# Mutating a nanobody against a cubilin CUB domain

The target is a CUB domain from the cubilin homolog of Drosophila melanogaster. The site is a patch of beta strands with neighbouring loops.

Target sequence: CGGKLTARNGVIESPNYPLNYPAHSRCEWQVEVSQHHQIVFEMADLNLESGYDCNWDYLEAYDLTEDDTEGERLFKVCGDETEDDKLLSSSSNMAVVRFISDDSVSKKGFRLHFHES

Starting nanobody: EVQLVESGGGLVQAGGSLRLSCAASGFTVSDYIMTWYRQAPGKEREWVAAIFVFGRANYADSVKGRFTISRDNSKNTVYLQMNSLKPEDTAVYYCNVGLARGGGVSEEYWGQGTQVTVSS

Folding the sequences together gives this model.
């Protein structure tokens, strides 16, 4: 799971979505949109195991620079709550998205949309 | 089979209005972010507007306040209402979607485009 996604408009899903995600997932997507644009994310579906500070199963994203240095955290989420009045944007045309699951309860997972802005 | 078919382009005087349609088949428009792009002769393809899964819209600064993106889920169609058109809006307009293809793969689809020409 994971890899480099070069697209203007796309979707990232947990492994097996909409079936339950595997335990011990370590997925990383590098997202790149057109130069001089930013990436805007929309969480269309979220159903991850809840935990204190999202320490068990979580989806997170960071700004990414051209030298693959990670910058600001854009979000870190778990559980099943989405914030449809808050759009999350990168500062540049690159971001990294990570999905981590532990060795216990698995759920439906997530569906994360992105487009360049 | 996924298809996007744009229509509604044409020749219009500056200050006029046009409404573009993007009829989709092979997927449900309300399940994905749908976007409009445009490409003027000799220029790179430029993002214009997006409508999010939950219905919120986002616009390029150059069109904000003049263009409105919307969708009709019963017709599986996305629209771009273009008001107060300027000669610099002259371009081929494309709709675009990125679909999930299983296995964590996403694939982009584009329509054939519809020409908009704004005369001064």
């Amino acid at each position: 799971c994971g890899g480099k996604l070069t697209a203007r408009n796309g979707v990232i899903e947990s492994p097996n979505y909409p079936l339950n995600y595997p335990a011990h997932s370590r997925c990383e997507w590098q997202v790149e949109v057109s130069q001089h644009h930013q990436i805007v994310f929309e969480m269309a579906d979220l159903n991850l195991e809840s935990g204190y500070d999202c320490n068990w199963d979580y989806l997170e994203a960071y700004d990414l620079t051209e030298d693959d240095t990670e910058g600001e955290r854009l979000f870190k989420v778990c559980g099943d709550e989405t914030e449809d009045d808050k759009l999350l944007s990168s500062s540049s045309n690159m971001a990294v998205v990570r999905f981590i699951s532990d060795d216990s309860v698995s759920k439906k997972g997530f569906r994360l949309h992105f487009h360049e802005s | 089979e996924v298809q996007l078919v744009e229509s509604g382009g044409g020749l219009v005087q500056a200050g006029g209005s046009l409404r573009l349609s993007c009829a989709a088949s092979g997927f449900t428009v309300s399940d994905y972010i749908m976007t409009w792009y445009r490409q003027a002769p000799g220029k790179e393809r430029e993002w214009v507007a997006a409508i999010f899964v939950f219905g919120r819209a986002n616009y390029a600064d150059s069109v904000k306040g003049r263009f409105t993106i919307s969708r009709d889920n019963s017709k599986n169609t996305v629209y771009l209402q273009m008001n107060s058109l300027k000669p610099e809006d002259t371009a081929v307009y494309y709709c675009n979607v990125g679909l999930a293809r299983g296995g964590g793969v996403s694939e982009e689809y584009w329509g054939q485009g519809t020409q908009v020409t704004v005369s001064s």

All structures and binding outcomes here come from computation, not experiment. Numbering is sequential along each chain, without an antibody scheme. Every mutation is in the nanobody, and each mutant is compared with the working design, the best so far, which changes only where stated.

## Ile33 to Tyr, Val53 to Arg

Q: What do Tyr33 in CDR1 and Arg53 in CDR2 do together?

A: Predicted affinity decreases sharply, and no reliable complex emerges. Ile33 originally lies against target His113, Phe114 and His115, and Val53 against Glu42, Ala44 and His113. Either larger replacement might crowd these strands.

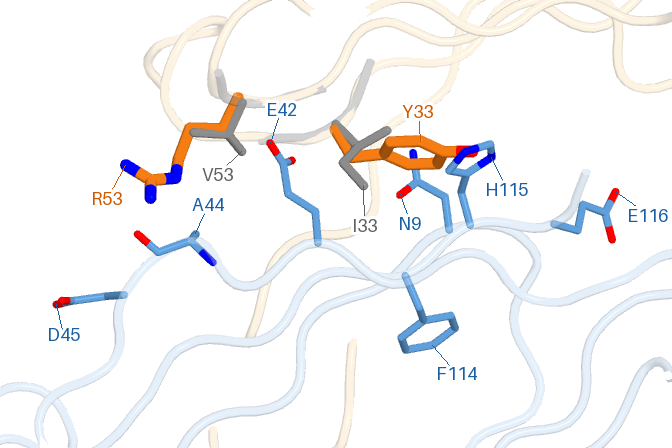
Ile33 to Tyr and Val53 to Arg overlaid on the earlier pose near target Asn9, Glu42 and His115, with old side chains gray, new ones orange and target residues blue. Dashes in these pictures mark polar contacts in a single prediction; the text goes by what most predictions agree on, which may be fewer bonds.

## Asn96 to Leu

Q: How does leucine fare at CDR3 position 96?

A: The predicted effect is negative. Asn96 hydrogen-bonds to target Asn9, whereas leucine only rests against Arg8 and Asn9, suggesting that the polar pairing matters. Nanobody Ala100 also loses target Glu13.

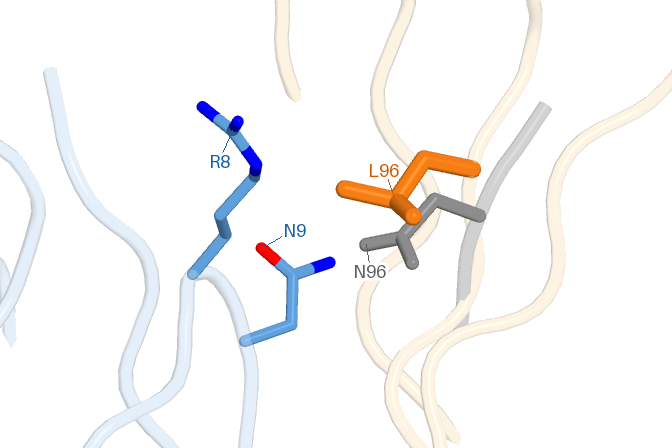
Asn96 to Leu beside target Arg8 and Asn9.

## Arg101 to Phe

Q: What about an aromatic ring at CDR3 position 101?

A: This mutant is a poorer predicted binder. Neither residue touches the target consistently. Nanobody Ile33 loses contact with target Phe114, but the link is unclear.

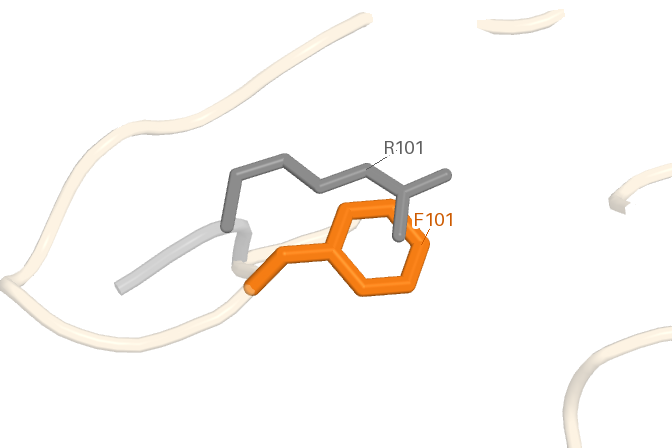
Arg101 to Phe, with no target residue close enough to draw.

## Gly98 to Glu

Q: What happens with glutamate at CDR3 position 98?

A: Predicted affinity decreases greatly, leaving the binding mode uncertain. Gly98 grazes target Asn9, Gly10 and Val11, where a long, charged side chain may not fit.

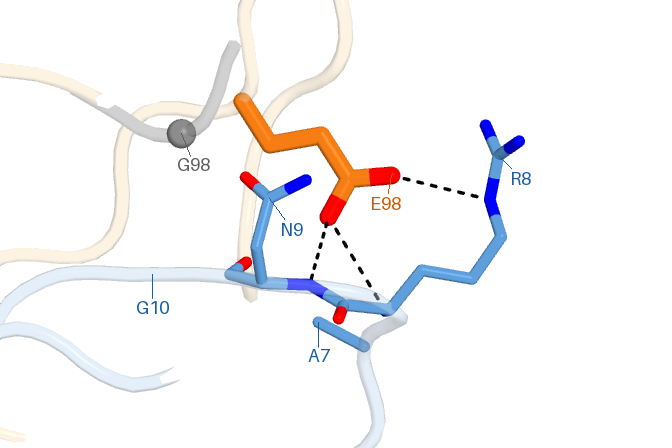
Gly98 to Glu near target Arg8, Asn9 and Gly10.

## Gly102 to Ser, Ser106 to Thr

Q: How do these small CDR3 mutations combine?

A: Predicted affinity increases, and both enter the working design. Thr106 keeps serine's hydrogen bond to the target Val11 backbone and adds contact with Gly10. Position 102 has no lasting contact either way, and nanobody Asn58 loses its bond to target Ser117.

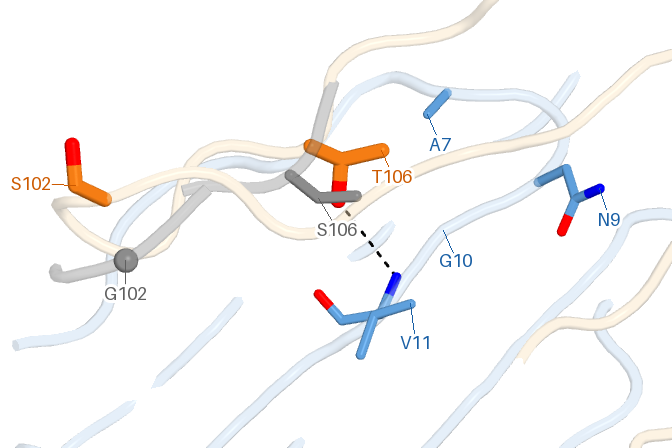
Ser106 to Thr and Gly102 to Ser, with target Gly10 and Val11.

## Tyr32 to Arg, Asn96 to Tyr

Q: What follows from this CDR1 and CDR3 pair?

A: The predicted effect is strongly negative, with no dependable placement. Tyr32 contacts target Val11, Arg111 and His113, so arginine might meet repulsion from Arg111. Tyr96 also removes the amide that bonds to target Asn9. Either could be responsible.

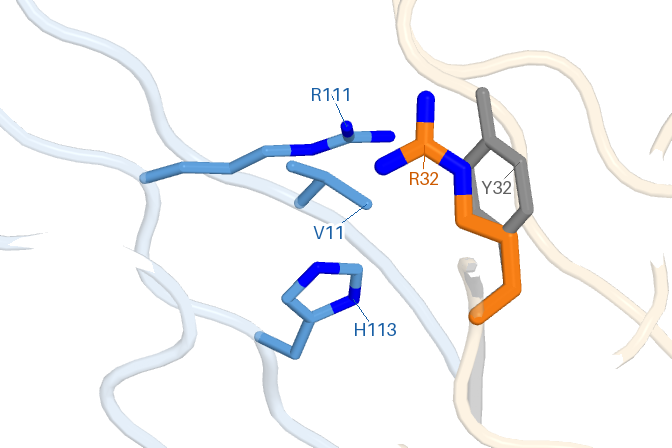
Tyr32 to Arg overlaid on the earlier pose, with target Val11, Arg111 and His113.

## Thr106 to Ser

Q: What if position 106 returns to serine while Ser102 stays?

A: The result is a poorer predicted binder. The bond to target Val11 survives, but the Gly10 contact disappears, suggesting that threonine's methyl group contributes.

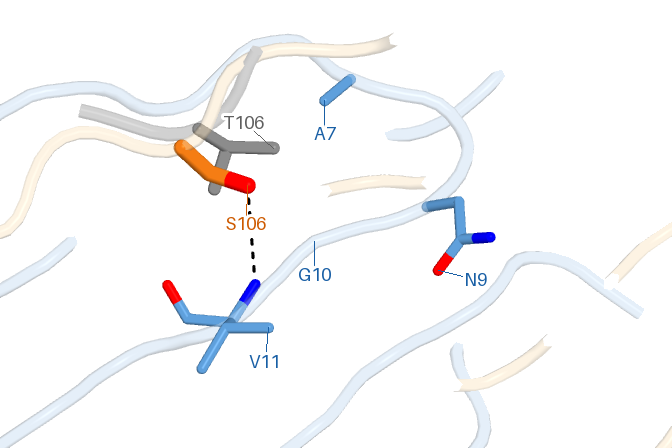
Thr106 to Ser beside target Gly10 and Val11.

## Ala100 to Leu

Q: How does a larger side chain fare at CDR3 position 100?

A: The predicted effect is positive, and Leu100 joins the working design. Both residues touch target Val11 and Glu13, but leucine probably buries more nonpolar surface. The gain comes despite nanobody Tyr32 losing target Arg111 and His113.

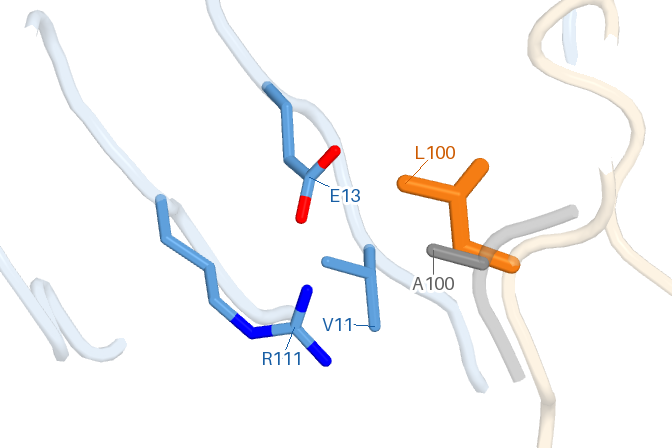
Ala100 to Leu with target Val11, Glu13 and Arg111.

## Phe52 to His

Q: What does a polar ring do at CDR2 position 52?

A: It gives a better predicted binder and is carried forward. Histidine gives up phenylalanine's contacts with target Val40 and Leu87, keeps Glu42 and His115, and adds a hydrogen bond to His115, which plausibly outweighs the losses. Nanobody Thr35 also loses its close contact with His115.

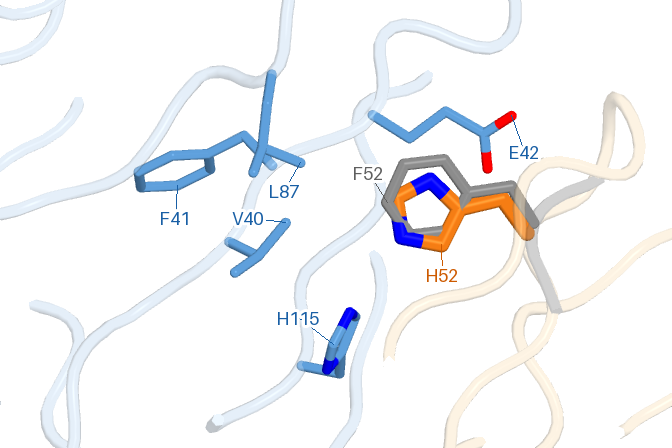
Phe52 to His among target Val40, Glu42, Leu87 and His115.

## Thr35 to Lys

Q: What does lysine do at CDR1 position 35?

A: Predicted affinity decreases steeply, and the complex cannot be modelled reliably. Thr35 just brushes target Asn9 and His115, perhaps in a space too tight for lysine.

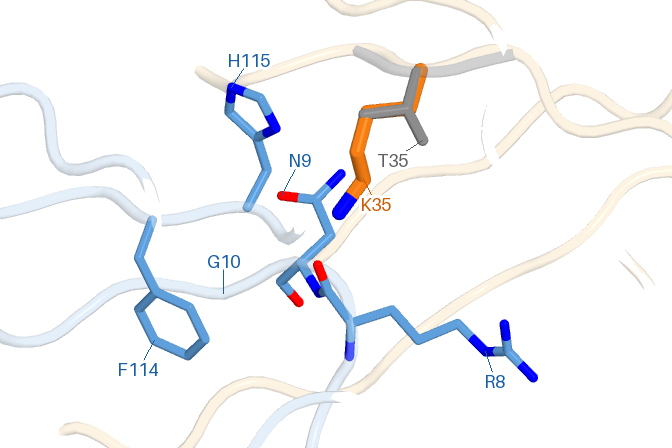
Thr35 to Lys overlaid on the earlier pose near target Asn9 and His115.

## Thr35 to Arg

Q: And arginine in the same place?

A: It is a far poorer predicted binder, also without a trustworthy orientation. Both replacements are long and positive, so either bulk or buried charge could be the obstacle.

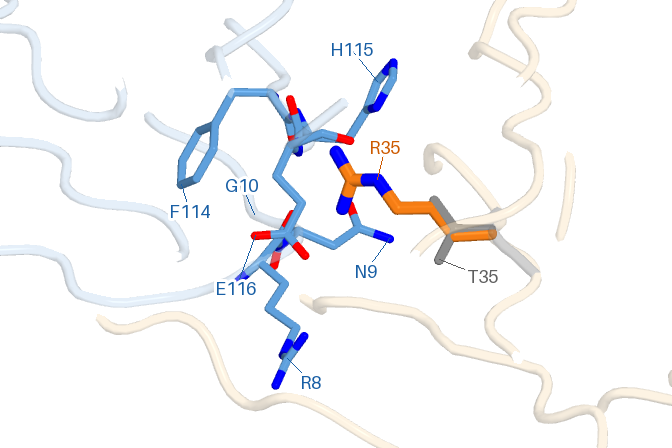
Thr35 to Arg overlaid on the earlier pose near target Asn9, His115 and Glu116.

## Ala50 to Leu

Q: How does leucine fare at CDR2 position 50?

A: The predicted effect is strongly negative. Like alanine, leucine touches target His115, but its bulk seems to shift the interface. Nanobody Ile33 loses its backbone bond to target Asn9 and its Phe114 contact, and Tyr37 loses packing against target Glu116. New links, including a salt bridge from nanobody Arg56 to target Glu42, do not compensate.

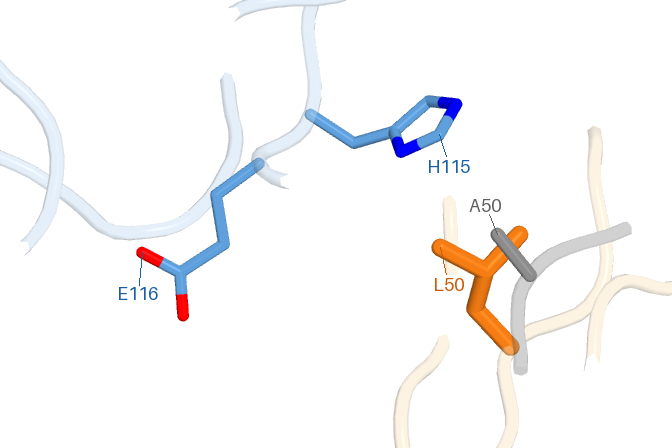
Ala50 to Leu beside target His115 and Glu116.

## Asp31 to Glu, Val97 to Gln

Q: What comes of lengthening these CDR1 and CDR3 side chains?

A: Predicted affinity decreases greatly, and no credible complex forms. Asp31 only skims target Arg111 and His113, and Val97 skims Asn9, so the contacts offer little explanation.

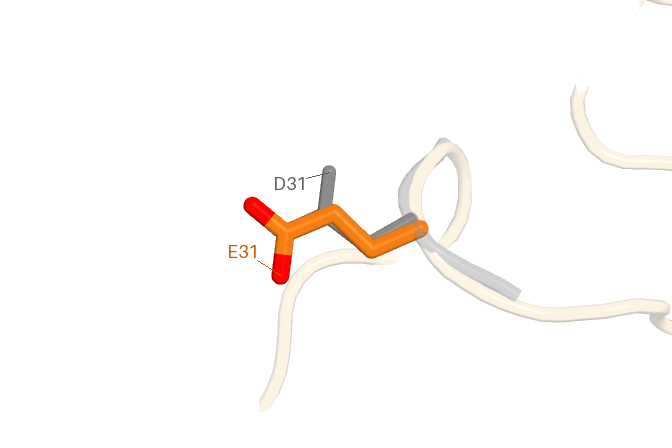
Asp31 to Glu overlaid on the earlier pose, with no target residue close enough to draw.

## Ile33 to Leu, Gly104 to Met

Q: How do Leu33 and, in CDR3, Met104 fare together?

A: This is a much poorer predicted binder, with uncertain placement. Leucine changes the branching against target His113 to His115, while methionine adds bulk where glycine grazes target Leu5. Their effects cannot be separated.

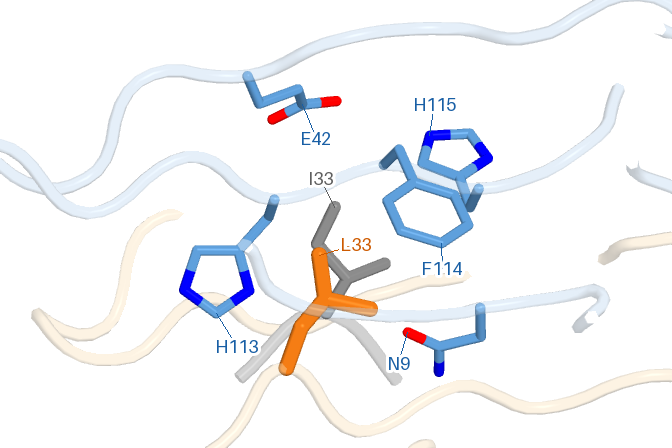
Ile33 to Leu near target Asn9, His113, Phe114 and His115.

## Glu108 to Trp

Q: What does tryptophan do at CDR3 position 108?

A: Predicted affinity decreases sharply, with no well-defined binding mode. Glu108 lies against target Ala7 and Arg8 and hydrogen-bonds to the Arg8 backbone, a role that a bulky indole probably cannot fill.

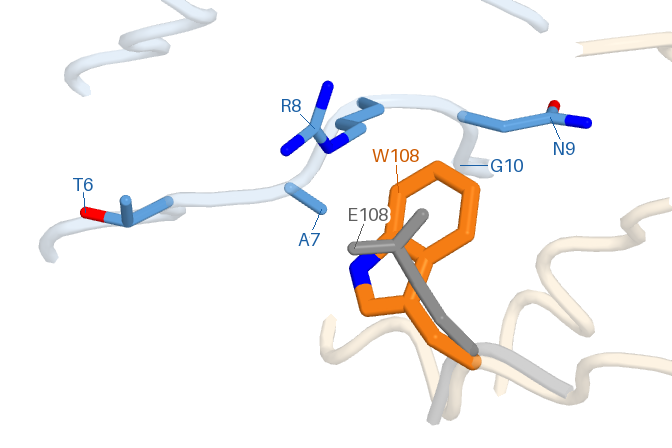
Glu108 to Trp overlaid on the earlier pose near target Ala7, Arg8 and Asn9.

## Phe54 to Tyr

Q: What does a hydroxyl do at CDR2 position 54?

A: Predicted affinity is essentially unchanged. Tyrosine keeps the main-chain bond to target Glu42 and the Ala44 contact, adding a hydrogen bond to the Ala44 backbone without evident benefit. Phe54 stays.

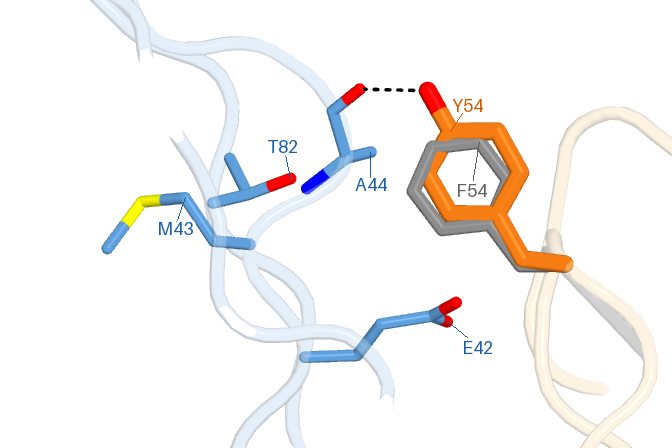
Phe54 to Tyr beside target Glu42, Met43 and Ala44.

## Phe54 to Asn

Q: What if that ring is removed?

A: The predicted effect is neutral, so Phe54 remains. The Ala44 contact goes, while nanobody Arg56 gains a bond to the target Asp84 backbone. All three residues at position 54 bond to target Glu42 through their main chain, which may explain the tolerance.

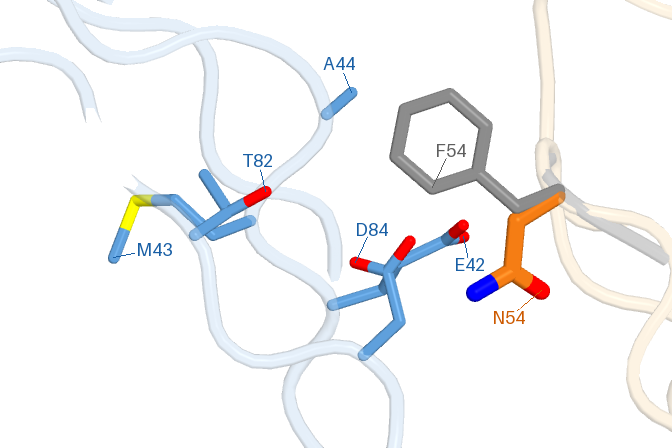
Phe54 to Asn with target Glu42, Ala44 and Asp84.

## Ile33 to Thr, Val97 to Asp

Q: What happens when both positions turn polar?

A: The result is a far poorer predicted binder that cannot be placed reliably. Threonine offers less nonpolar surface to target His113 to His115, and aspartate puts a charge near target Asn9. Either may be costly.

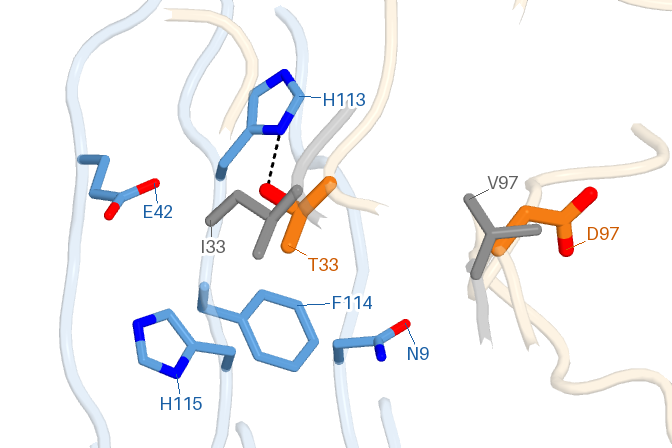
Ile33 to Thr and Val97 to Asp, with target Asn9, His113 and His115.

## The final design

The best design carries Phe52 to His, Ala100 to Leu, Gly102 to Ser and Ser106 to Thr. It is a far better predicted binder than the start, with a confidently modelled interface.

Final nanobody: EVQLVESGGGLVQAGGSLRLSCAASGFTVSDYIMTWYRQAPGKEREWVAAIHVFGRANYADSVKGRFTISRDNSKNTVYLQMNSLKPEDTAVYYCNVGLLRSGGVTEEYWGQGTQVTVSS

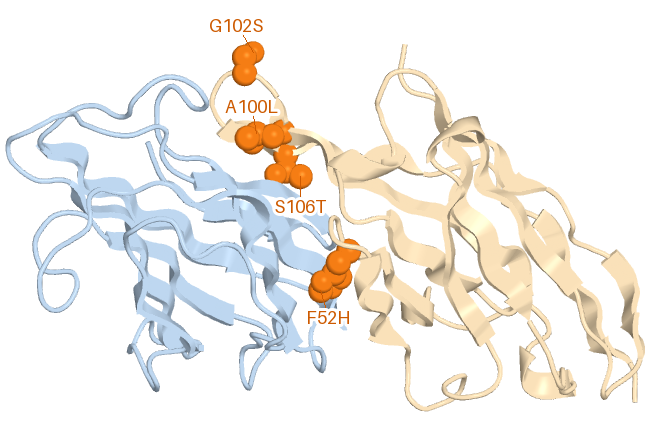
The final complex, with the target pale blue, the nanobody pale orange and mutated side chains as orange spheres.

## What this target wants

Around target His115, the predictions favor a small Ala50 and a hydrogen-bonding His52. Ile33 spans target His113 to His115 and seems worth keeping, although it is never mutated alone. Nanobody positions 53 and 54 bond to target Glu42 through their backbones, and 54 accepts aromatic or small polar side chains.

Along target Ala7 to Glu13, the predictions favor polar partners at Asn96 and Glu108, a larger aliphatic residue at 100, and threonine over serine at 106, which finally rests against target Ala7. Framework Tyr37, Trp47 and Trp110 add untested contacts around target Arg8 and His115 to Ser117.

The predictions argue against long, charged residues at nanobody positions 35 and 98, extra bulk at 50 and 108, and phenylalanine at 101. A residue that makes little contact does not necessarily have room to grow.